Student: Which target is this, and how does the starting antibody Fv sit on it?
Target, a bacterial DUF2188 domain-containing protein: MAKSGRTVSQRDDGTWANQKDGGRRATSLHKSQKQAADAARQNLKIEGGGELKIKNEDGKIRQKDTIAPAKDPFPPNG
Starting design: VH: EVQLVESGGGLVKPGGSLRLSCAASGFTFSKYAMSWVRQTPEKRLEWVATISSKGDNTYFPDSVQGRFTISRDNAKNSLYLQMNSLRAEDTAVYYCARDDDGYVDDPMDSWGQGTTVTVSS VL: DIVMTQTPLSLSVTPGQPASISCKSSQSLENLQGDNLLNWYLQKPGQSPQLLIYLASNRFSGVPDRFSGSGSGTDFTLKISRVEAEDVGVYYCLQAVDDTDTFGGGTKVEIK

A model of the two together, with the target as the first chain:
């Protein structure tokens, strides 16, 4: 199973939420689905990778992506 | 007008149980997450539990995890807190509060008057 | 676990004078959007807490403009430009960064 997951969905006010699966609150809100999805991808890369689910306006999953972790989250000391 | 009215507080011995209720009116209850926050005799505020608007997710701090259960009945506009294995440290005024809808730009903006729970031998 | 520290513990203010309350967190409260997830509440004597400021600096509806919030990251301040009798009570900050909420210990404001 993926170690982390996030869901992008639209709120009643029309904004798009990026939320960690099982989390209480959205991490961020965006004007568009694309902006929310881009933010969620960045979060997942830092979190060690995982699954991104994108819901359309009716709440049904439109898209699922598997996100690889960031290549070097701890750059070496210079 | 948003109204939240807590009930069910009382005196209980350590190890006992109580069930608190919160009656909500003046807003669409099913659209909001709901929280319980308690205030100790020392006047510290402590978040105790949150339940999602649909009731499918619940959240607790470590101090009450496994002892408290939060539930809601959206048809009755009611929120509940089941408190088991009560300890002296659980003595507090318990408030219910309307919580955010998934982002903190609409935080706990409406609180009830509170109900007092006293846990004492 | 995010620790919230408020100072001072109490504050005695001459009416019409300013007041300033500090809230410090053990971790940054800033999210990826640049929002600072810190709220301020006032509990007046005999009342339940009421929201004053959300997202560090936004006044909640109906809150007088003599209240202002500022700060970012780990250091936050609530200012009252001219304290009035109705402003007495205990002020609390609240962090809402993760799935757990943590309140500061409170600052009691009194009129002298």
């Amino acid at each position: 199973m993926a170690k982390s997951g996030r869901t992008v969905s639209q709120r009643d006010d029309g904004t798009w939420a990026n939320q960690k699966d099982g989390g209480r609150r959205a991490t961020s809100l965006h004007k568009s689905q694309k902006q929310a999805a881009d933010a969620a991808r960045q979060n997942l890369k830092i979190e060690g990778g995982g699954e991104l689910k994108i819901k359309n306006e009716d709440g049904k999953i439109r898209q699922k992506d598997t996100i690889a972790p960031a290549k070097d989250p701890f750059p070496p000391n210079g | 007008e948003v109204q939240l009215v807590e009930s069910g507080g009382g005196l209980v011995k350590p190890g006992g149980s109580l069930r608190l209720s919160c009656a909500a009116s003046g807003f669409t209850f099913s659209k909001y997450a709901m929280s319980w926050v308690r205030q100790t005799p020392e006047k510290r505020l402590e978040w105790v539990a949150t339940i999602s608007s649909k009731g499918d997710n619940t959240y607790f701090p470590d101090s009450v995890q496994g002892r408290f259960t939060i539930s809601r009945d959206n048809a009755k506009n009611s929120l509940y807190l089941q408190m088991n294995s009560l300890r002296a440290e659980d003595t507090a005024v318990y408030y219910c509060a309307r919580d955010d809808d998934g982002y903190v730009d609409d935080p706990m903006d409406s609180w009830g008057q509170g109900t007092t729970v006293t846990v004492s031998s | 676990d995010i620790v919230m520290t408020q100072t001072p513990l109490s504050l005695s203010v001459t009416p019409g004078q300013p007041a300033s309350i500090s809230c410090k967190s053990s971790q940054s409260l800033e999210n990826l959007q640049g929002d600072n997830l810190l709220n301020w509440y006032l509990q007046k004597p005999g009342q339940s807490p009421q929201l004053l400021i959300y997202l560090a600096s936004n006044r909640f509806s109906g809150v007088p403009d003599r209240f202002s919030g500022s700060g970012s990251g780990t250091d936050f301040t609530l200012k009252i430009s001219r304290v009035e009798a109705e402003d007495v009570g205990v002020y609390y900050c609240l962090q809402a960064v993760d799935d757990t909420d943590t309140f500061g210990g409170g600052t009691k404001v009194e009129i002298k």

Tutor: Numbering each chain sequentially, the Fv gathers around the target's Arg24 and Arg25 loop, pairing both with aspartates. It also reaches target Arg11, Asp12 and the strand carrying Leu29. All structures and binding outcomes here are computed, not measured.

Student: The first trial is heavy-chain p.Gly102Pro in CDR-H3, where glycine makes a backbone hydrogen bond with target Ala26. Should it be avoided?

Tutor: Yes, predicted binding drops, and no reliable pose emerges. Proline lacks an amide hydrogen and restricts the backbone, which may disrupt that pairing.

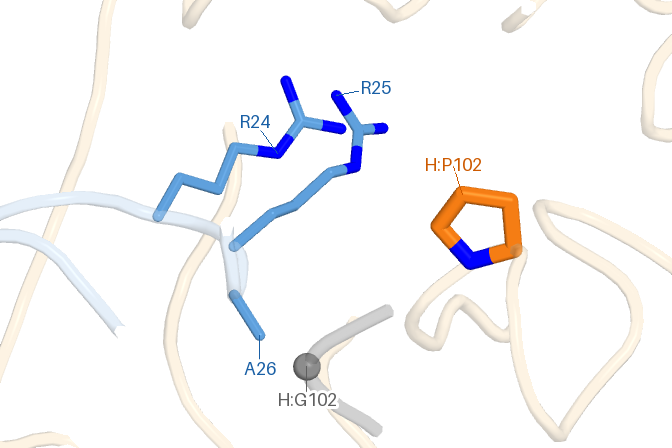
Heavy-chain p.Gly102Pro, overlaid on the earlier pose near target Arg24, Arg25 and Ala26, with the old residue gray, the new orange and the target blue. Here and below, any dashes link polar atoms that lie close in one sampled model; the discussion ignores those that don't recur across predictions.

Student: Heavy-chain Asp105 forms a salt bridge with target Arg11, and light-chain Asp101 with Arg24 and Arg25. What would you anticipate from heavy-chain p.Asp105Pro plus light-chain p.Asp101Phe?

Tutor: A large predicted decline, with no trustworthy pose. Removing charge partners for these arginines could be responsible, as could the proline's rigidity.

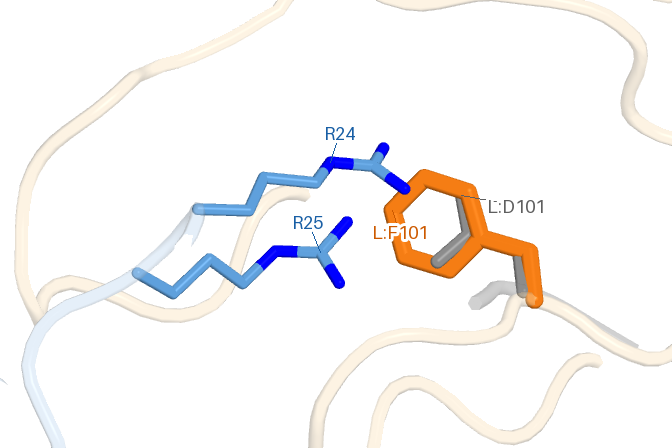
Light-chain p.Asp101Phe, overlaid on the earlier pose beside target Arg24 and Arg25.

Student: Take heavy-chain p.Asp101Ser and p.Asp105Thr with light-chain p.Asp99Ser. The first aspartate has no stable contact, the second pairs with target Arg11, and the third lies against Gly23 and Arg24, hydrogen-bonding to the latter. Does this variant hold on more tightly?

Tutor: Seemingly not; its predicted grip loosens and its placement is uncertain. Shedding so much negative charge near arginines may hurt, but no single substitution can be blamed.

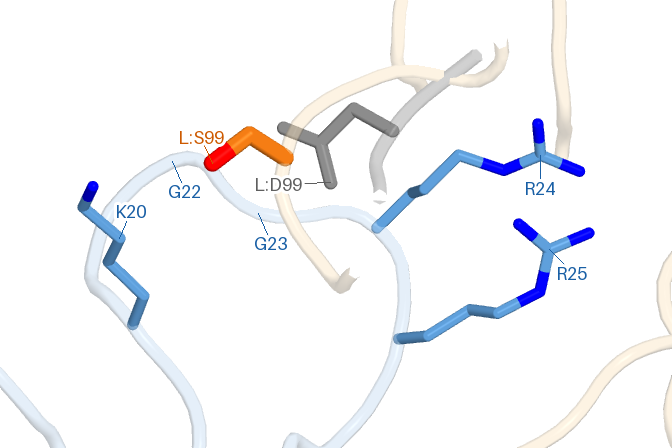
Light-chain p.Asp99Ser near target Gly22, Gly23, Arg24 and Arg25.

Student: In CDR-L1, light-chain Leu32 only grazes target Asn43. What is the impact of p.Leu32Ile?

Tutor: Predicted binding strength is essentially unaffected. Isoleucine rests against target Thr27, apparently an even trade between similar hydrophobic side chains. The starting design remains the current lead.

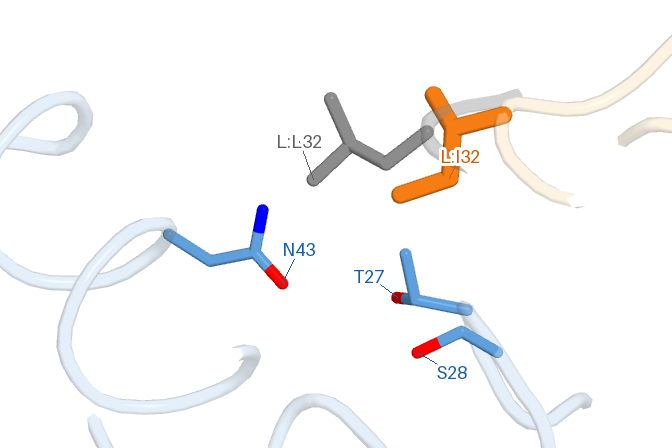
Light-chain p.Leu32Ile with target Thr27, Ser28 and Asn43.

Student: Now heavy-chain p.Asp99Ala and p.Asp105Ser join light-chain p.Gln33Met. The aspartates pair with target Arg24 and Arg11 respectively, while the glutamine contacts Ser28 and Leu29, hydrogen-bonding to Leu29's backbone. Is this likely to strengthen binding?

Tutor: Yes, the prediction improves, and this becomes the current lead. The pose shifts: Ala99 has no lasting contact, Ser105 brushes target Arg25, and Met33 packs against Thr27 and Ser28. Heavy-chain Asp101 now hydrogen-bonds through its backbone to target Arg11, and heavy-chain Asp106 pairs with Arg25. Heavy-chain Tyr59 loses its bond to target Gly22, and Tyr103 its packing on Leu29. Other aspartates seem to take over the arginines, though the credit belongs to the whole set.

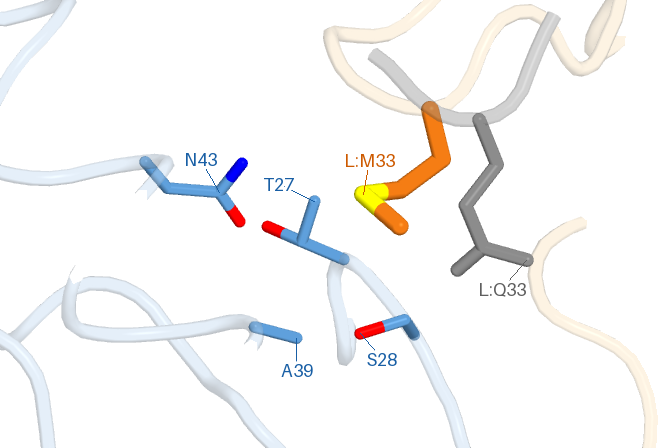
Light-chain p.Gln33Met near target Thr27, Ser28, Ala39 and Asn43, with the old binder overlaid on the new pose.

Student: Heavy-chain Asp101 holds target Arg11 by a salt bridge as well as that backbone bond, and heavy-chain Val104 skims Arg25 through Leu29. Should p.Asp101Glu with p.Val104Pro be avoided?

Tutor: Yes, predicted binding falls sharply, leaving no dependable pose. Proline may distort CDR-H3, or the longer glutamate may fit poorly.

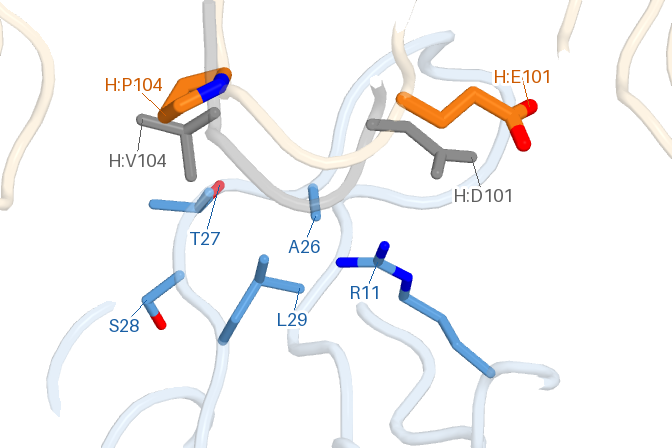
Heavy-chain p.Asp101Glu and p.Val104Pro near target Arg11 and Ala26 through Leu29.

Student: In CDR-L3, light-chain Val97 has no regular contact, while Asp99 still lies along target Gly23 and Arg24. What would you expect from p.Val97Tyr with p.Asp99Asn?

Tutor: A predicted improvement, so both enter the current lead. Tyr97 lightly touches target Arg25. Asn99 keeps the old contacts and adds a hydrogen bond to Gly22's backbone, while heavy-chain Trp47 leaves Arg24. Asparagine's amide can donate to a backbone carbonyl, which may help, but neither substitution is tried alone.

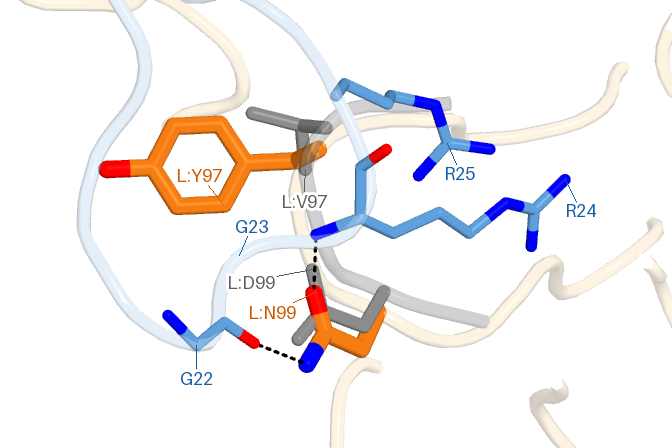
Light-chain p.Val97Tyr and p.Asp99Asn beside target Gly22 through Arg25.

Student: Light-chain Asn31 hydrogen-bonds to the backbone of target Thr27. Does the p.Asn31Arg variant grip more tightly?

Tutor: Seemingly not; the modelled grip loosens greatly. Arginine hardly reaches Thr27, and light-chain Leu32 loses its packing on target Glu47, as does Met33 on Thr27 and Ser28. The compact asparagine probably positions this whole stretch of CDR-L1.

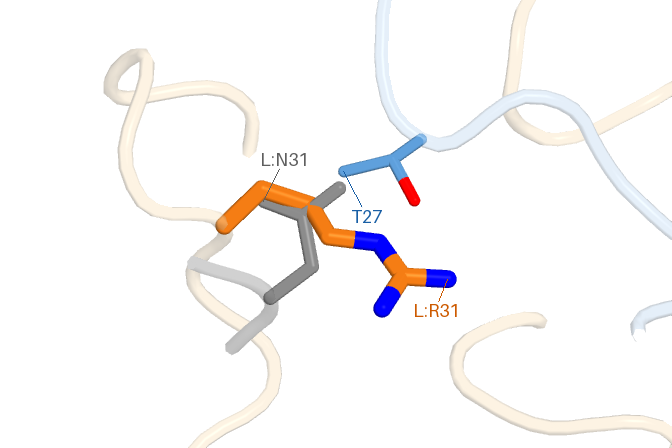
Light-chain p.Asn31Arg beside target Thr27.

Student: Next door, light-chain Glu30 makes no consistent target contact. How does p.Glu30Val affect binding?

Tutor: Predicted strength increases, and the current lead takes the valine. It makes no consistent contact either, so the contacts leave this gain unexplained.

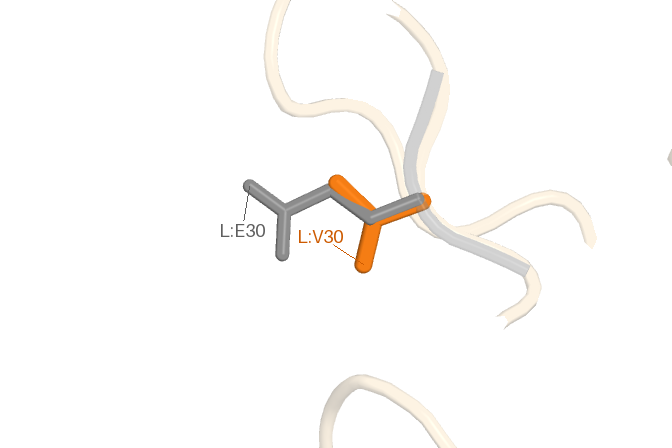
Light-chain p.Glu30Val, with no target residue near enough to draw.

Student: Heavy-chain Asp106 forms salt bridges with target Arg24 and Arg25 and packs against Arg25. Is p.Asp106Glu likely to strengthen binding?

Tutor: No, it is predicted to be neutral, and the current lead stands. Glutamate makes the same contacts, suggesting room for either acid.

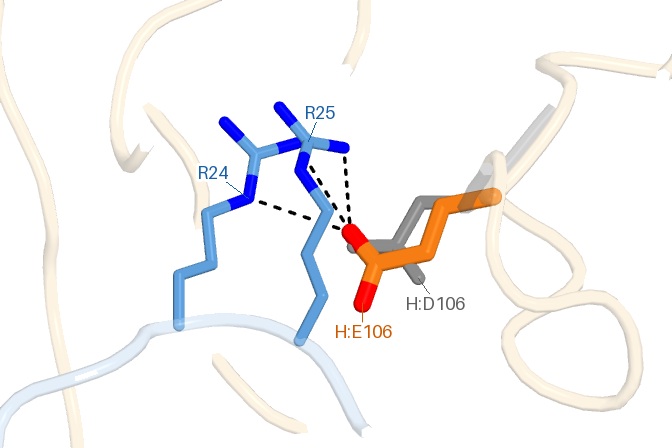
Heavy-chain p.Asp106Glu with target Arg24 and Arg25.

Student: Consider heavy-chain p.Asp106Tyr at that same arginine-pairing position, plus p.Ala96Val in the light chain, where alanine's backbone bonds to target Arg25. Should this pair be avoided?

Tutor: Yes, computed binding drops steeply. Tyr106 has no stable contact, and heavy-chain Asp101 lets go of target Arg11. Val96 keeps the backbone bond and adds packing on Arg25, and heavy-chain Tyr103 regains Leu29. The lost salt bridges plausibly outweigh that packing, though the substitutions aren't separated.

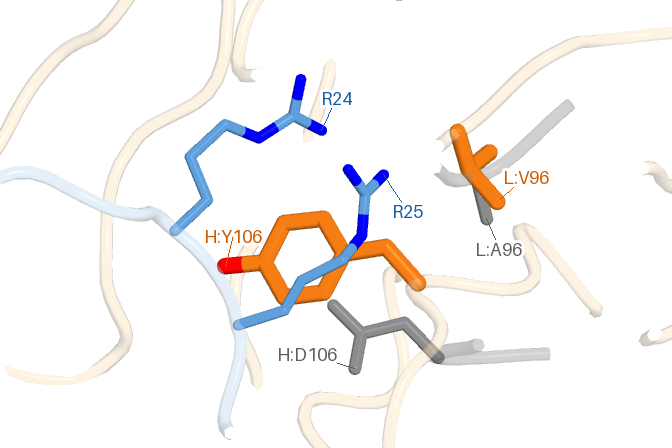
Heavy-chain p.Asp106Tyr and light-chain p.Ala96Val with target Arg24 and Arg25.

Student: Heavy-chain Lys31 in CDR-H1 now lacks a steady contact, while light-chain Asp101 pairs with target Arg24 and Arg25. What would you anticipate from heavy-chain p.Lys31His with light-chain p.Asp101Tyr?

Tutor: A large predicted decline, without a credible pose. Both trials putting an aromatic ring at light-chain 101 fare badly, which points to the lost carboxylate, although each carries another substitution.

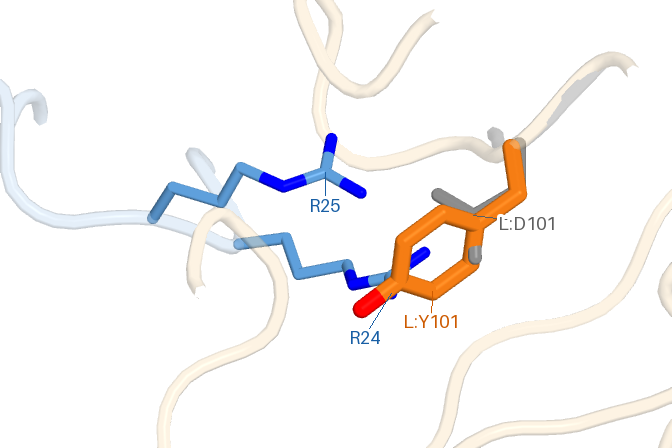
Light-chain p.Asp101Tyr, overlaid on the earlier pose beside target Arg24 and Arg25.

Student: Suppose heavy-chain p.Asp106Glu and light-chain p.Leu32Ile come together. The aspartate pairs with target Arg24 and Arg25, and the leucine now rests on Asn43 and Glu47. Is the hold tighter?

Tutor: Seemingly yes, in the prediction, and both join the current lead. Glu106 keeps the salt bridges, while Ile32 adds target Ile46 to its helix contacts. Each was neutral alone, but isoleucine was tried before the pose shifted, so the gain could reflect its new surroundings or the combination.

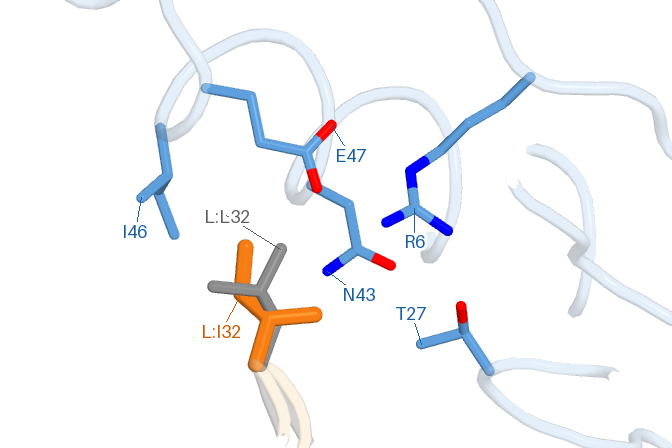
Light-chain p.Leu32Ile near target Thr27, Asn43, Ile46 and Glu47.

Student: Heavy-chain Asp101 has its salt bridge and backbone bond to target Arg11. What is the impact of p.Asp101Thr?

Tutor: Predicted strength increases, making this the current lead. Threonine keeps the backbone bond and replaces the salt bridge with a side-chain hydrogen bond, while heavy-chain Glu106 loses its salt bridge to target Arg25. Charge seems unnecessary here, but the contacts don't fully explain the gain.

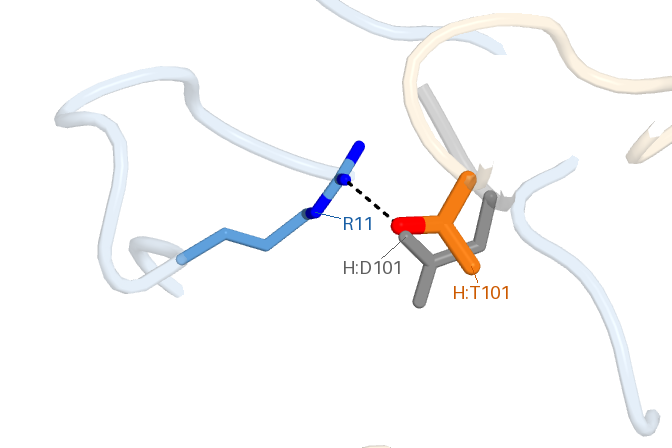
Heavy-chain p.Asp101Thr beside target Arg11.

Student: Heavy-chain Tyr103 makes only glancing contact with target Leu29. Is p.Tyr103Met likely to strengthen binding?

Tutor: No, the prediction is about level, so tyrosine stays. Methionine is just as marginal against Leu29, suggesting that neither contributes much.

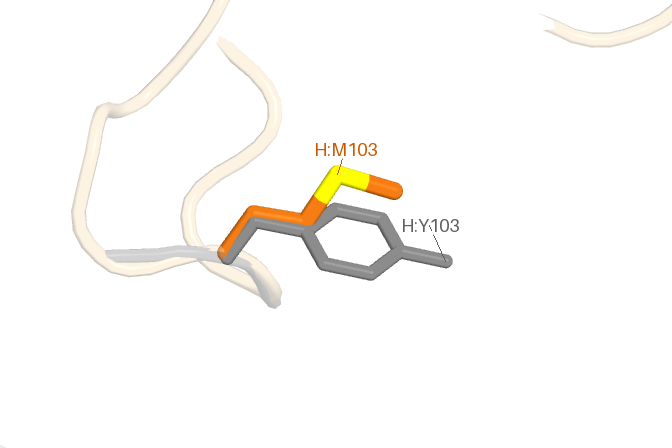
Heavy-chain p.Tyr103Met, with no target residue close enough to show.

Student: Which design comes out best overall?

Tutor: The lead that gained heavy-chain p.Asp101Thr, with a confidently modelled interface and far better predicted binding than the start. It also carries heavy-chain p.Asp99Ala, p.Asp105Ser and p.Asp106Glu, and light-chain p.Glu30Val, p.Leu32Ile, p.Gln33Met, p.Val97Tyr and p.Asp99Asn.
Its sequence: VH: EVQLVESGGGLVKPGGSLRLSCAASGFTFSKYAMSWVRQTPEKRLEWVATISSKGDNTYFPDSVQGRFTISRDNAKNSLYLQMNSLRAEDTAVYYCARADTGYVSEPMDSWGQGTTVTVSS VL: DIVMTQTPLSLSVTPGQPASISCKSSQSLVNIMGDNLLNWYLQKPGQSPQLLIYLASNRFSGVPDRFSGSGSGTDFTLKISRVEAEDVGVYYCLQAYDNTDTFGGGTKVEIK

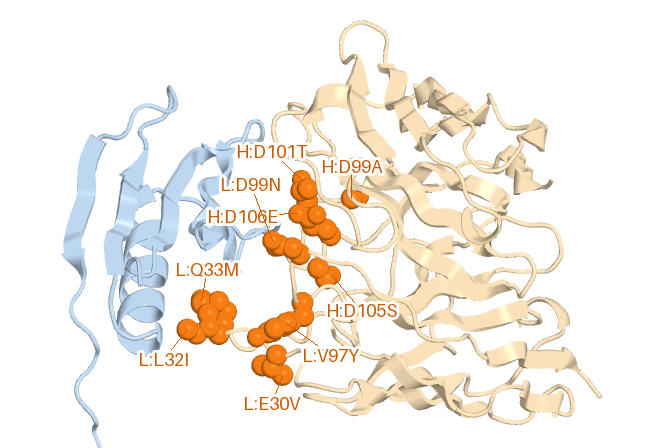
The final complex, with the target pale blue, the binder pale orange and the changed side chains as orange spheres.

Student: So what does this target want from a binder?

Tutor: The predictions favor well-placed acids around target Arg24 and Arg25: aspartate at light-chain 101, and glutamate or aspartate at heavy-chain 106. Light-chain Asn99 and the CDR-L3 backbone hydrogen-bond to the same loop, while heavy-chain Thr50 and Tyr59 flank Arg24. Target Arg11 is well served by a neutral threonine at heavy-chain 101, and Asp12 pairs with heavy-chain Lys54.

Along the target's strand and helix, they favor asparagine at light-chain 31 for the Thr27 backbone, followed by hydrophobic Ile32 and Met33, with heavy-chain Val104 against target Leu29. They disfavor arginine at light-chain 31 and proline at heavy-chain 102. On the weaker evidence of combined substitutions, they also disfavor proline at heavy-chain 104 or 105, and aromatic rings in place of the acids at light-chain 101 and heavy-chain 106.